Scientist: The target is a putative HAD superfamily hydrolase from Flavobacteriaceae, with this sequence: MKAKEHITDLFFDLDHTIYDFDKNSALTFHAVFSDLKLEGTQDFMTHFKPINDYYWEKYAREEITHDFLRYGRLKDTFEAIDVNVSDEHIYHIADYFIENLTNYSHVFQDAYETLDQLKSKYRLHIITNGPEKVQEKKLKNSKLEHYFETVTNSEKAGVKKPHPGIFQYALSQANADPQNSLMIGDNIKADIHGALNVGMDVIWFNEFQLENADNITEIHHLKQLLDLL

The starting design is an 80-residue minibinder: MTKKEREYLEAIDKLYFTMKRERKKVKAILKDYKKRGPKAYGGLTYAQVKKKAFKKFKKAIKPPYKRYLKLKPSSNGYSL

A model of the two together, with the target as the first chain:
Amino acid sequence: MKAKEHITDLFFDLDHTIYDFDKNSALTFHAVFSDLKLEGTQDFMTHFKPINDYYWEKYAREEITHDFLRYGRLKDTFEAIDVNVSDEHIYHIADYFIENLTNYSHVFQDAYETLDQLKSKYRLHIITNGPEKVQEKKLKNSKLEHYFETVTNSEKAGVKKPHPGIFQYALSQANADPQNSLMIGDNIKADIHGALNVGMDVIWFNEFQLENADNITEIHHLKQLLDLL
Amino acid sequence: MTKKEREYLEAIDKLYFTMKRERKKVKAILKDYKKRGPKAYGGLTYAQVKKKAFKKFKKAIKPPYKRYLKLKPSSNGYSL
């Protein structure tokens, strides 16, 4: 607890920590499903999430092309929920998702109130593995830009979390020492272990209440940061 | 690759192929109903047989889905 008395700088992950990626993705798909008059899609996201993870793992291992991933994850999800969708509609949905996701700007509960209060006491920063253009649109459209003094993405840093280089880059840009800095993120390996490895303090945003084998300080709602900081 | 990463990849594969296999069972039942009609199904309607088949599908994927959720290291990544 004494380490928190010396904290001057807070570093946040963006996706799944402040920006509600799952909610915004669901809203994006819902919008295009409504335009196409598709019915029976209420379970789409439940099936899409694990199917999407499967396809990204295959893509990362070079077993499929990106074009096949974009088509296949949607096709398989519609089959799992028993919705008949033409290939033309699947490609339209795939294009719509990429073009329109950043138009949806939901943040987690109490994010704005929490950031308002934290900004009065701390310097706030972003460290994200997402690409620069997309993450800048998310921050702008969610009205989050004004909270953060620095925004580090994997393109600027040349590496991704948990690589120490992205944390070191972010600390340098913020003119902050790791001993006075705290990382808040949802990903135990990328955010939490990554930040610990460079000497930062951590708070795990554990929305789904996953097992905490390492005894990391955790929150389940962003507003709990106000009790800890 | 760590043990935890390997378990996660195995869990994704297991869930995906369970979903595919169980969905094929649903399709096969509905195709058989169209072929043989309600007599083969104790007089149940198509809608009743379909509902029953999907209930079994959802039950079958639930254990591997729970394990996937327990092991996933991050939520969605970038769905582009």
């Amino acid at each position: 607890m004494k380490a928190k008395e010396h904290i001057t700088d807070l570093f946040f992950d963006l996706d799944h920590t402040i920006y509600d990626f799952d909610k915004n993705s669901a809203l994006t798909f819902h919008a295009v499903f409504s335009d196409l008059k598709l019915e029976g899609t209420q379970d789409f996201m439940t099936h899409f999430k694990p199917i999407n993870d499967y396809y990204w793992e295959k893509y990362a291992r070079e077993e499929i092309t990106h074009d096949f991933l974009r088509y296949g994850r949607l096709k398989d999800t519609f089959e799992a929920i028993d919705v008949n969708v033409s290939d033309e509609h699947i490609y339209h949905i795939a294009d719509y998702f990429i073009e329109n996701l950043t138009n949806y700007s939901h943040v987690f509960q109490d994010a704005y109130e929490t950031l308002d209060q934290l900004k009065s006491k701390y310097r706030l920063h972003i460290i994200t593995n997402g690409p620069e253009k997309v993450q800048e649109k998310k921050l702008k459209n969610s009205k989050l830009e004004h909270y953060f003094e620095t925004v580090t993405n994997s393109e600027k840093a040349g590496v991704k979390k948990p690589h120490p280089g992205i944390f070191q880059y972010a600390l340098s840009q913020a003119n902050a020492d790791p001993q006075n800095s705290l990382m808040i993120g949802d990903n135990i390996k990328a955010d939490i272990h990554g930040a610990l490895n460079v000497g930062m303090d951590v708070i795990w945003f554990n929305e789904f209440q996953l097992e905490n084998a390492d005894n990391i300080t955790e929150i389940h709602h962003l507003k709990q940061l106000l009790d800890l900081l | 690759m760590t043990k935890k990463e390997r378990e996660y990849l195995e869990a994704i594969d297991k869930l995906y192929f369970t979903m595919k296999r169980e969905r094929k069972k649903v399709k096969a039942i509905l195709k058989d109903y169209k072929k043989r009609g309600p007599k083969a199904y104790g007089g149940l309607t198509y809608a009743q047989v379909k509902k029953k088949a999907f209930k079994k599908f959802k039950k079958a994927i639930k254990p591997p889905y729970k394990r996937y959720l327990k092991l996933k290291p991050s939520s969605n990544g970038y769905s582009l």

How does it sit on the target?

Colleague: Every structure and binding outcome here is computed, not measured. The binder lays two helices across a largely helical surface. Its Ile12, Leu15, Tyr16 and Met19 cover the patch around target Pro50 and Tyr54, while several lysines and an arginine pair with acidic target residues. The binder's terminal loop reaches target Asn187.

Scientist: Explain briefly how I12L with S74Y changes predicted binding.

Colleague: The pair boosts predicted binding, so this variant becomes the parent, the design that further edits build on. In the first helix, Leu12 keeps isoleucine's contacts with target Asp53 and Tyr54 and adds Pro50. In the binder's loop, Tyr74 rests against target Asn187 as serine does. A snugger helix fit may help, but neither edit is tested alone.

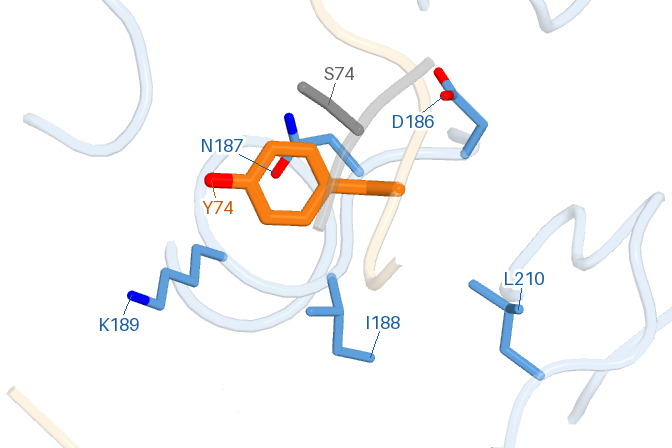
S74Y near target Asn187 and Ile188, with the old side chain gray, the new one orange and target residues blue. In every panel, a dashed line is a polar contact in that particular model; the discussion ignores those that don't recur across predictions.

Scientist: Quick check on R23L: gain, loss, or wash?

Colleague: A predicted gain, and it is kept. Arginine in the first helix touches target Glu79 and forms a salt bridge with Asp82. Leucine keeps only the packing against Glu79, but binder Lys27 now pairs with that glutamate, and binder Phe57 shifts from target His47 to Ala80. A compact nonpolar residue may let its neighbours settle better.

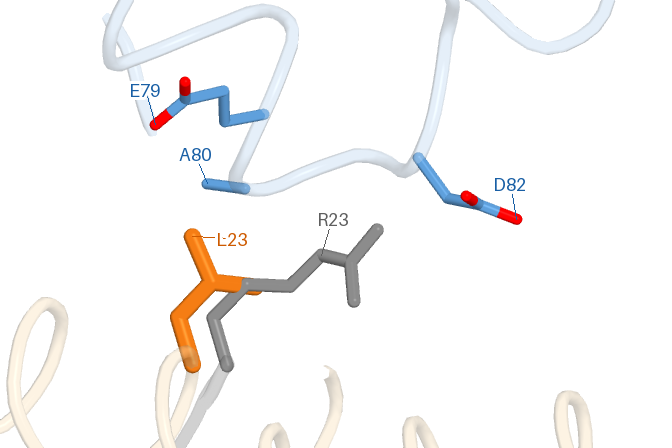
R23L beside target Glu79, Ala80 and Asp82.

Scientist: Would the binder be expected to bind better or worse after L80Q?

Colleague: Neither, it is predicted to be similar, so the parent stays. The binder's last residue hydrogen bonds to target Arg73 through its backbone, which either amino acid can supply.

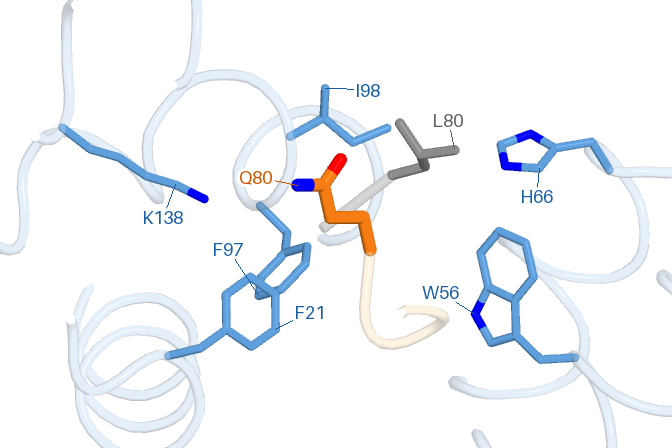
L80Q with target Phe21, Trp56 and Ile98.

Scientist: Should I expect L15V to boost binding?

Colleague: No, expect essentially no change, and the parent keeps Leu15. Both side chains lean from the first helix onto target Pro50, so the smaller one apparently suffices.

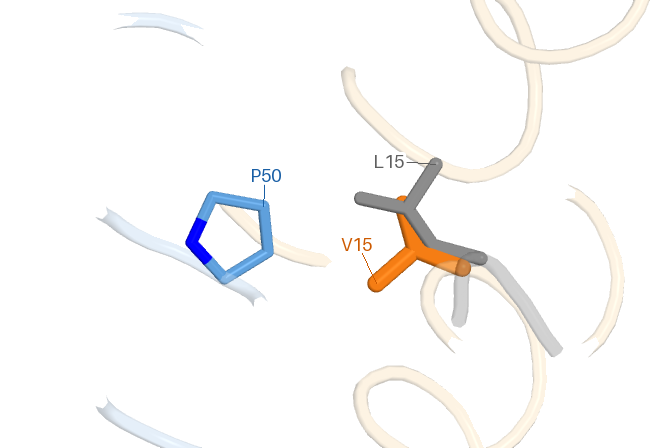
L15V next to target Pro50.

Scientist: Does the Y68L and G77K variant represent an improvement in predicted binding?

Colleague: Yes, a predicted improvement, and both edits carry forward. In the second helix, Leu68 stays against target Pro50 but gives up tyrosine's hydrogen bond to Asp53. In the loop, Gly77 only grazes the target, whereas Lys77 forms salt bridges with target Asp13 and Asp186 and hydrogen bonds with Asp15 and Asn129. A long, positive side chain suits such an acidic pocket, though this variant alone cannot divide the credit.

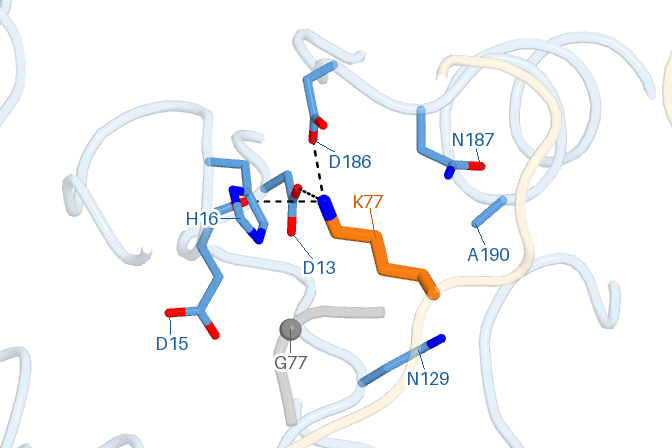
G77K among target Asp13, Asp15 and Asp186, with the old binder laid onto the new pose.

Scientist: What do E5Q and L12M do together?

Colleague: They erode predicted binding severely and are dropped. In the parent's first helix, Glu5 pairs with target Lys189 and Leu12 fits against target Pro50, Asp53 and Tyr54. The variant cannot be placed reliably, so there are no new contacts to compare. The lost charge or the more flexible methionine could be responsible.

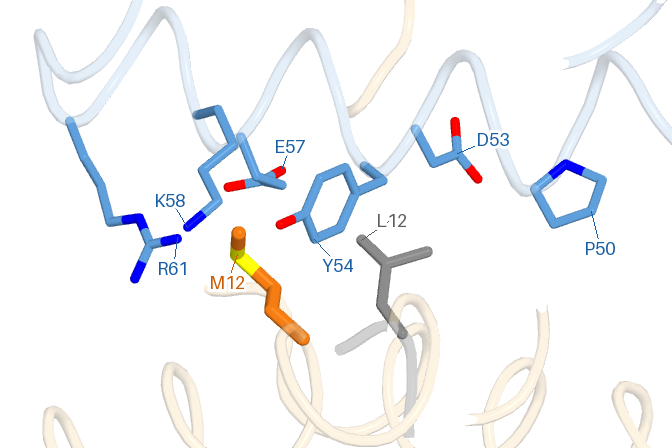
L12M with target Pro50, Asp53 and Tyr54.

Scientist: Sanity check on K77G: gain, loss, or wash?

Colleague: A large predicted loss, so Lys77 stays. Glycine gives up the salt bridges to target Asp13 and Asp186 and merely brushes His16. Binder Tyr78 also loses hold of target Glu57 and Ala60. This isolates the lysine and suggests that it anchors the surrounding loop.

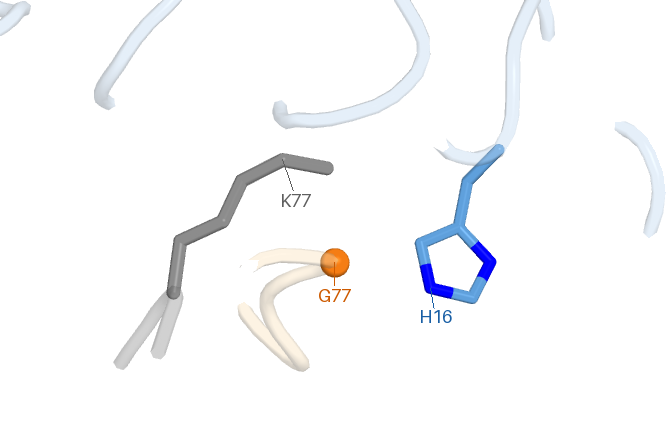
K77G near target His16, with the old binder superimposed on the new pose.

Scientist: Would modelled binding be better or worse after L9M and K20V?

Colleague: Far worse, by prediction, and neither is kept. Both sit in the first helix. Met9 retains leucine's contact with target Glu57 and adds Arg61, while Val20 loses lysine's salt bridge to target Asp76 and finds no lasting partner. Binder Leu12 and Tyr78 also lose some packing. The missing charge pair is a plausible cause, but the edits are not separated.

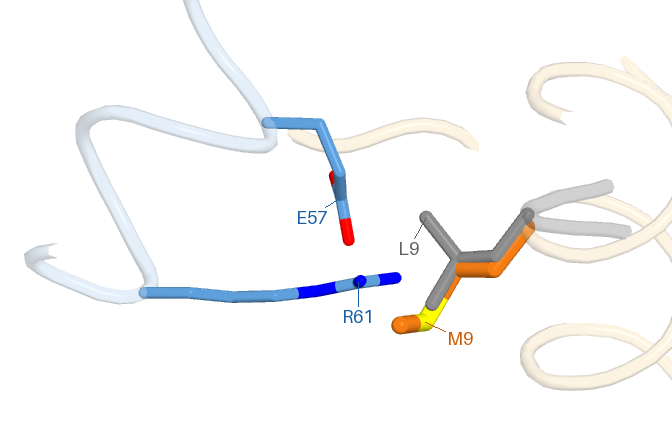
L9M beside target Glu57 and Arg61.

Scientist: Should I expect L9Y with L12F to boost binding?

Colleague: No, expect a steep decline, so the parent stands. Its first-helix leucines lie against the target helix bearing Pro50, Tyr54 and Glu57. With both made aromatic, no trustworthy arrangement emerges. The rings may be too bulky, but there are no contacts to confirm that.

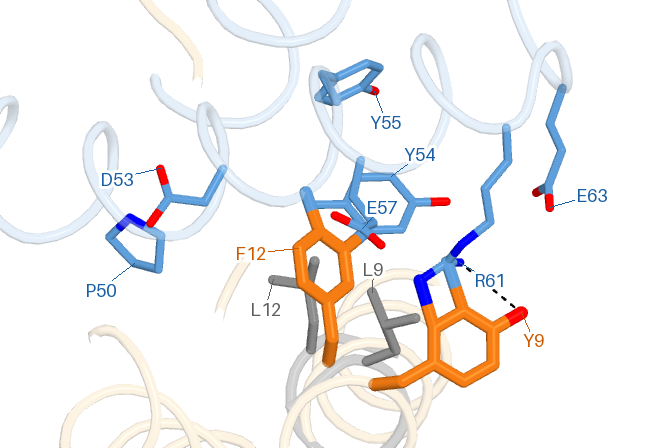
L9Y and L12F with target Pro50, Tyr54, Glu57 and Arg61.

Scientist: Is the F57W and K72R variant an improvement?

Colleague: No, a predicted regression, and it is set aside. In the second helix, Trp57 keeps the contact with target Ala80 and adds His47. Arg72 preserves lysine's salt bridge to target Asp53 but lies near the target's positive Lys49. Binder Tyr16, Tyr78 and Leu80 each lose some packing. Either repulsion or added bulk might disturb the fit.

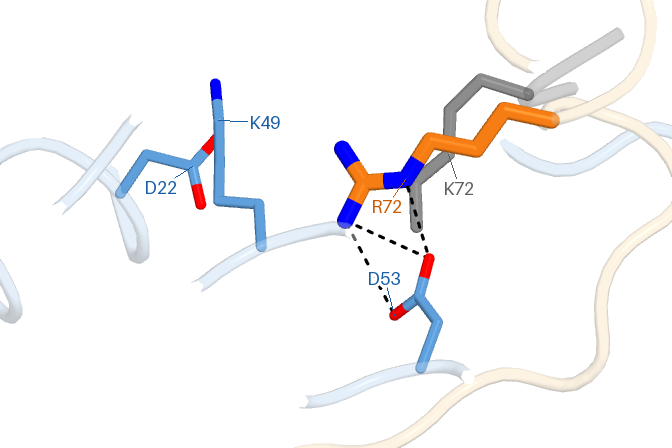
K72R with target Asp22, Lys49 and Asp53.

Scientist: Tell me briefly how L80E changes computed binding.

Colleague: It boosts computed binding and joins the parent. Leucine at the loop's end touches target Phe21 and Ile98, with a backbone hydrogen bond to Arg73. Glutamate leaves these and sits near target Asp15, a like charge, so its own contacts do not explain the gain. The benefit may be indirect, since binder Lys77 adds a salt bridge to target Asp191.

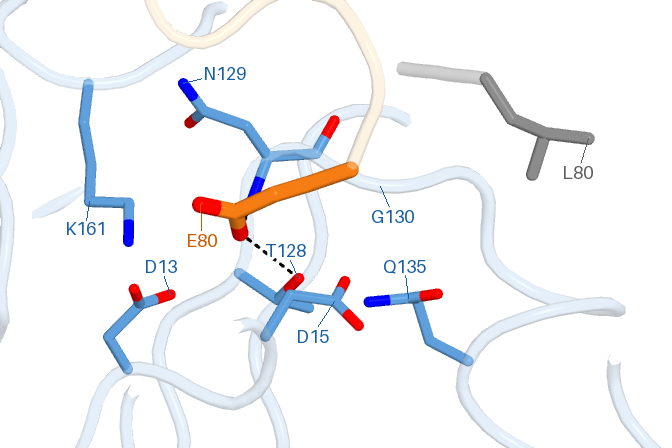
L80E near target Asp13, Asp15 and Lys161, with the old binder laid onto the new pose.

Scientist: And K77G on this parent: gain, loss, or wash?

Colleague: A predicted loss, so lysine is retained. Its salt bridges to target Asp13, Asp186 and Asp191 vanish, and glycine hardly reaches Asn187. Binder Tyr8, Leu12 and Asn76 pick up contacts with target Glu57, which apparently do not make up for the vacated pocket.

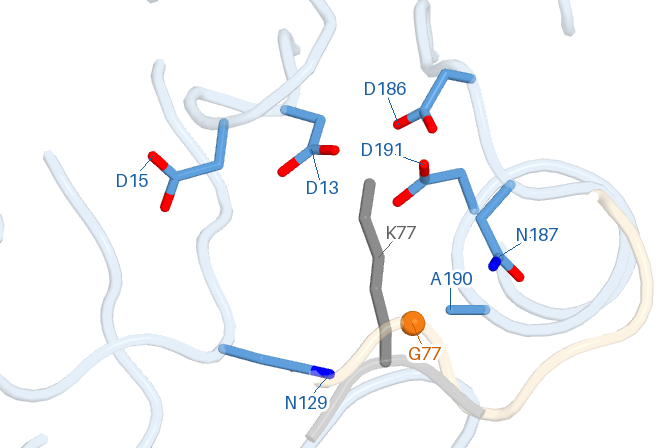
K77G among target Asp13, Asp186, Asn187 and Asp191.

Scientist: Would you expect better or worse binding after L12N?

Colleague: Much worse, according to the prediction, and Leu12 stays. Asparagine still touches target Pro50 and hydrogen bonds to its backbone, but loses leucine's packing against Asp53 and Tyr54. Binder Lys77 also loses target Asp191. This first-helix position seems to need a nonpolar surface more than a hydrogen bond.

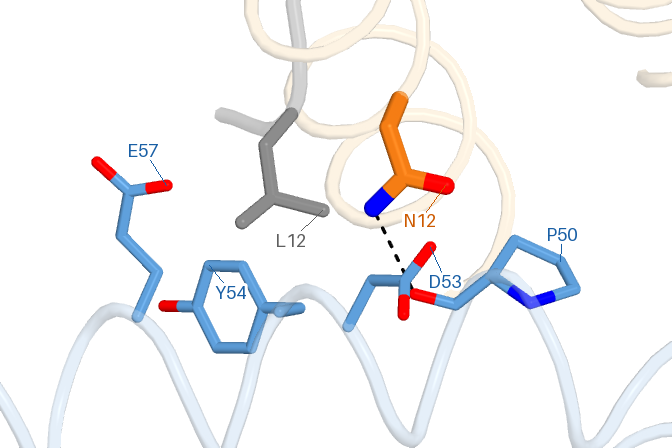
L12N beside target Pro50, Asp53 and Tyr54.

Scientist: Should I expect a boost from L9A with L69I?

Colleague: No, expect a sharp decline, and both are discarded. In the first helix, Ala9 loses leucine's packing against target Glu57 and only skims Arg61. In the second, residue 69 scarcely meets target Leu210 in either form. Binder Phe17 and Met19 lose packing too. Shortening residue 9 looks the likelier cause, although isoleucine, branched near the backbone, could also unsettle its helix.

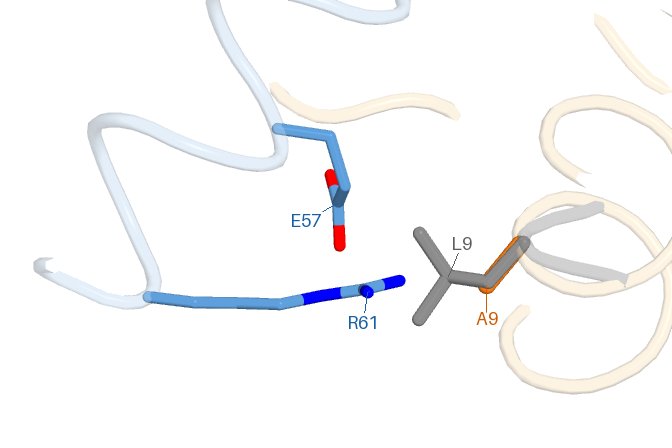
L9A with target Glu57 and Arg61.

Scientist: Does the K27D and S79I variant improve on the parent?

Colleague: No, predicted binding is neither better nor worse, and the parent is unchanged. Asp27 in the first helix loses lysine's salt bridge to target Glu79. In the loop, Ile79 rests on target Trp56, which serine only grazes. The effects may cancel, or both may be small.

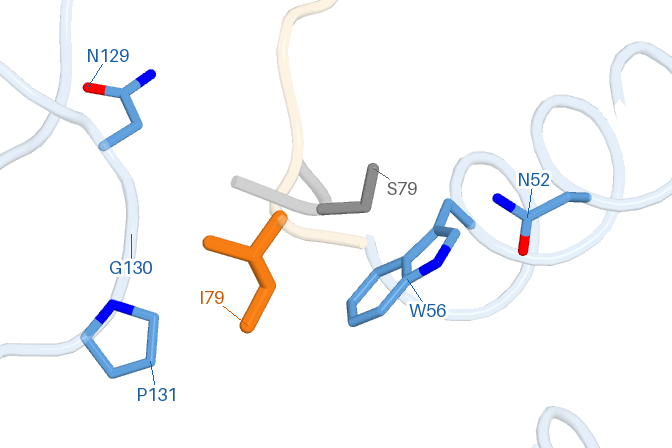
S79I near target Trp56, Asn129 and Pro131.

Scientist: In short, how does L68W change predicted binding?

Colleague: It leaves predicted binding about as is, so Leu68 remains. Tryptophan in the second helix keeps leucine's contact with target Pro50 and adds Lys49, while binder Tyr78 loses target Ala60. There seems to be room for a large ring, but no net reward.

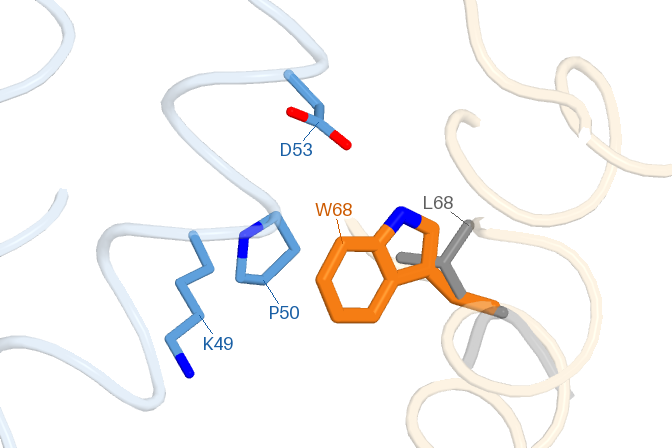
L68W beside target Lys49, Pro50 and Asp53.

Scientist: Which design comes out best overall?

Colleague: The one carrying I12L, R23L, Y68L, S74Y, G77K and L80E. It is predicted to bind far better than the start, with a confidently modelled interface. Its sequence is: MTKKEREYLEALDKLYFTMKRELKKVKAILKDYKKRGPKAYGGLTYAQVKKKAFKKFKKAIKPPYKRLLKLKPYSNKYSE

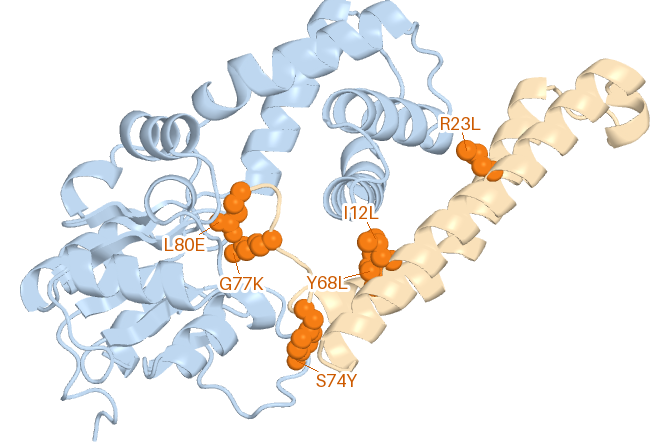
The whole final complex, with the target pale blue, the binder pale orange and side chains that differ from the start as orange spheres.

Scientist: So what does this target want from a binder?

Colleague: The predictions favor a nonpolar helix face combined with a positively charged loop anchor. The clearest evidence is for binder Leu12, against target Pro50, Asp53 and Tyr54, and binder Lys77, in the pocket of target Asp13, Asp186 and Asp191. Single edits also favor leucine over arginine at binder position 23 and, for less clear reasons, glutamate at 80.

Paired edits suggest, less firmly, keeping binder Leu9 against target Glu57, binder Glu5 opposite target Lys189, and binder Lys20 opposite target Asp76. Binder Tyr16, Met19 and Tyr65 also line the interface but are never varied. There is some freedom at binder position 15, which accepts valine, and 68, which accepts tryptophan.

The predictions argue against glycine at 77, polar asparagine at 12, and aromatic rings at 9 and 12 together. They also discourage judging an edit by its own contacts alone, since a residue can give up a salt bridge and still improve the modelled fit of the whole binder.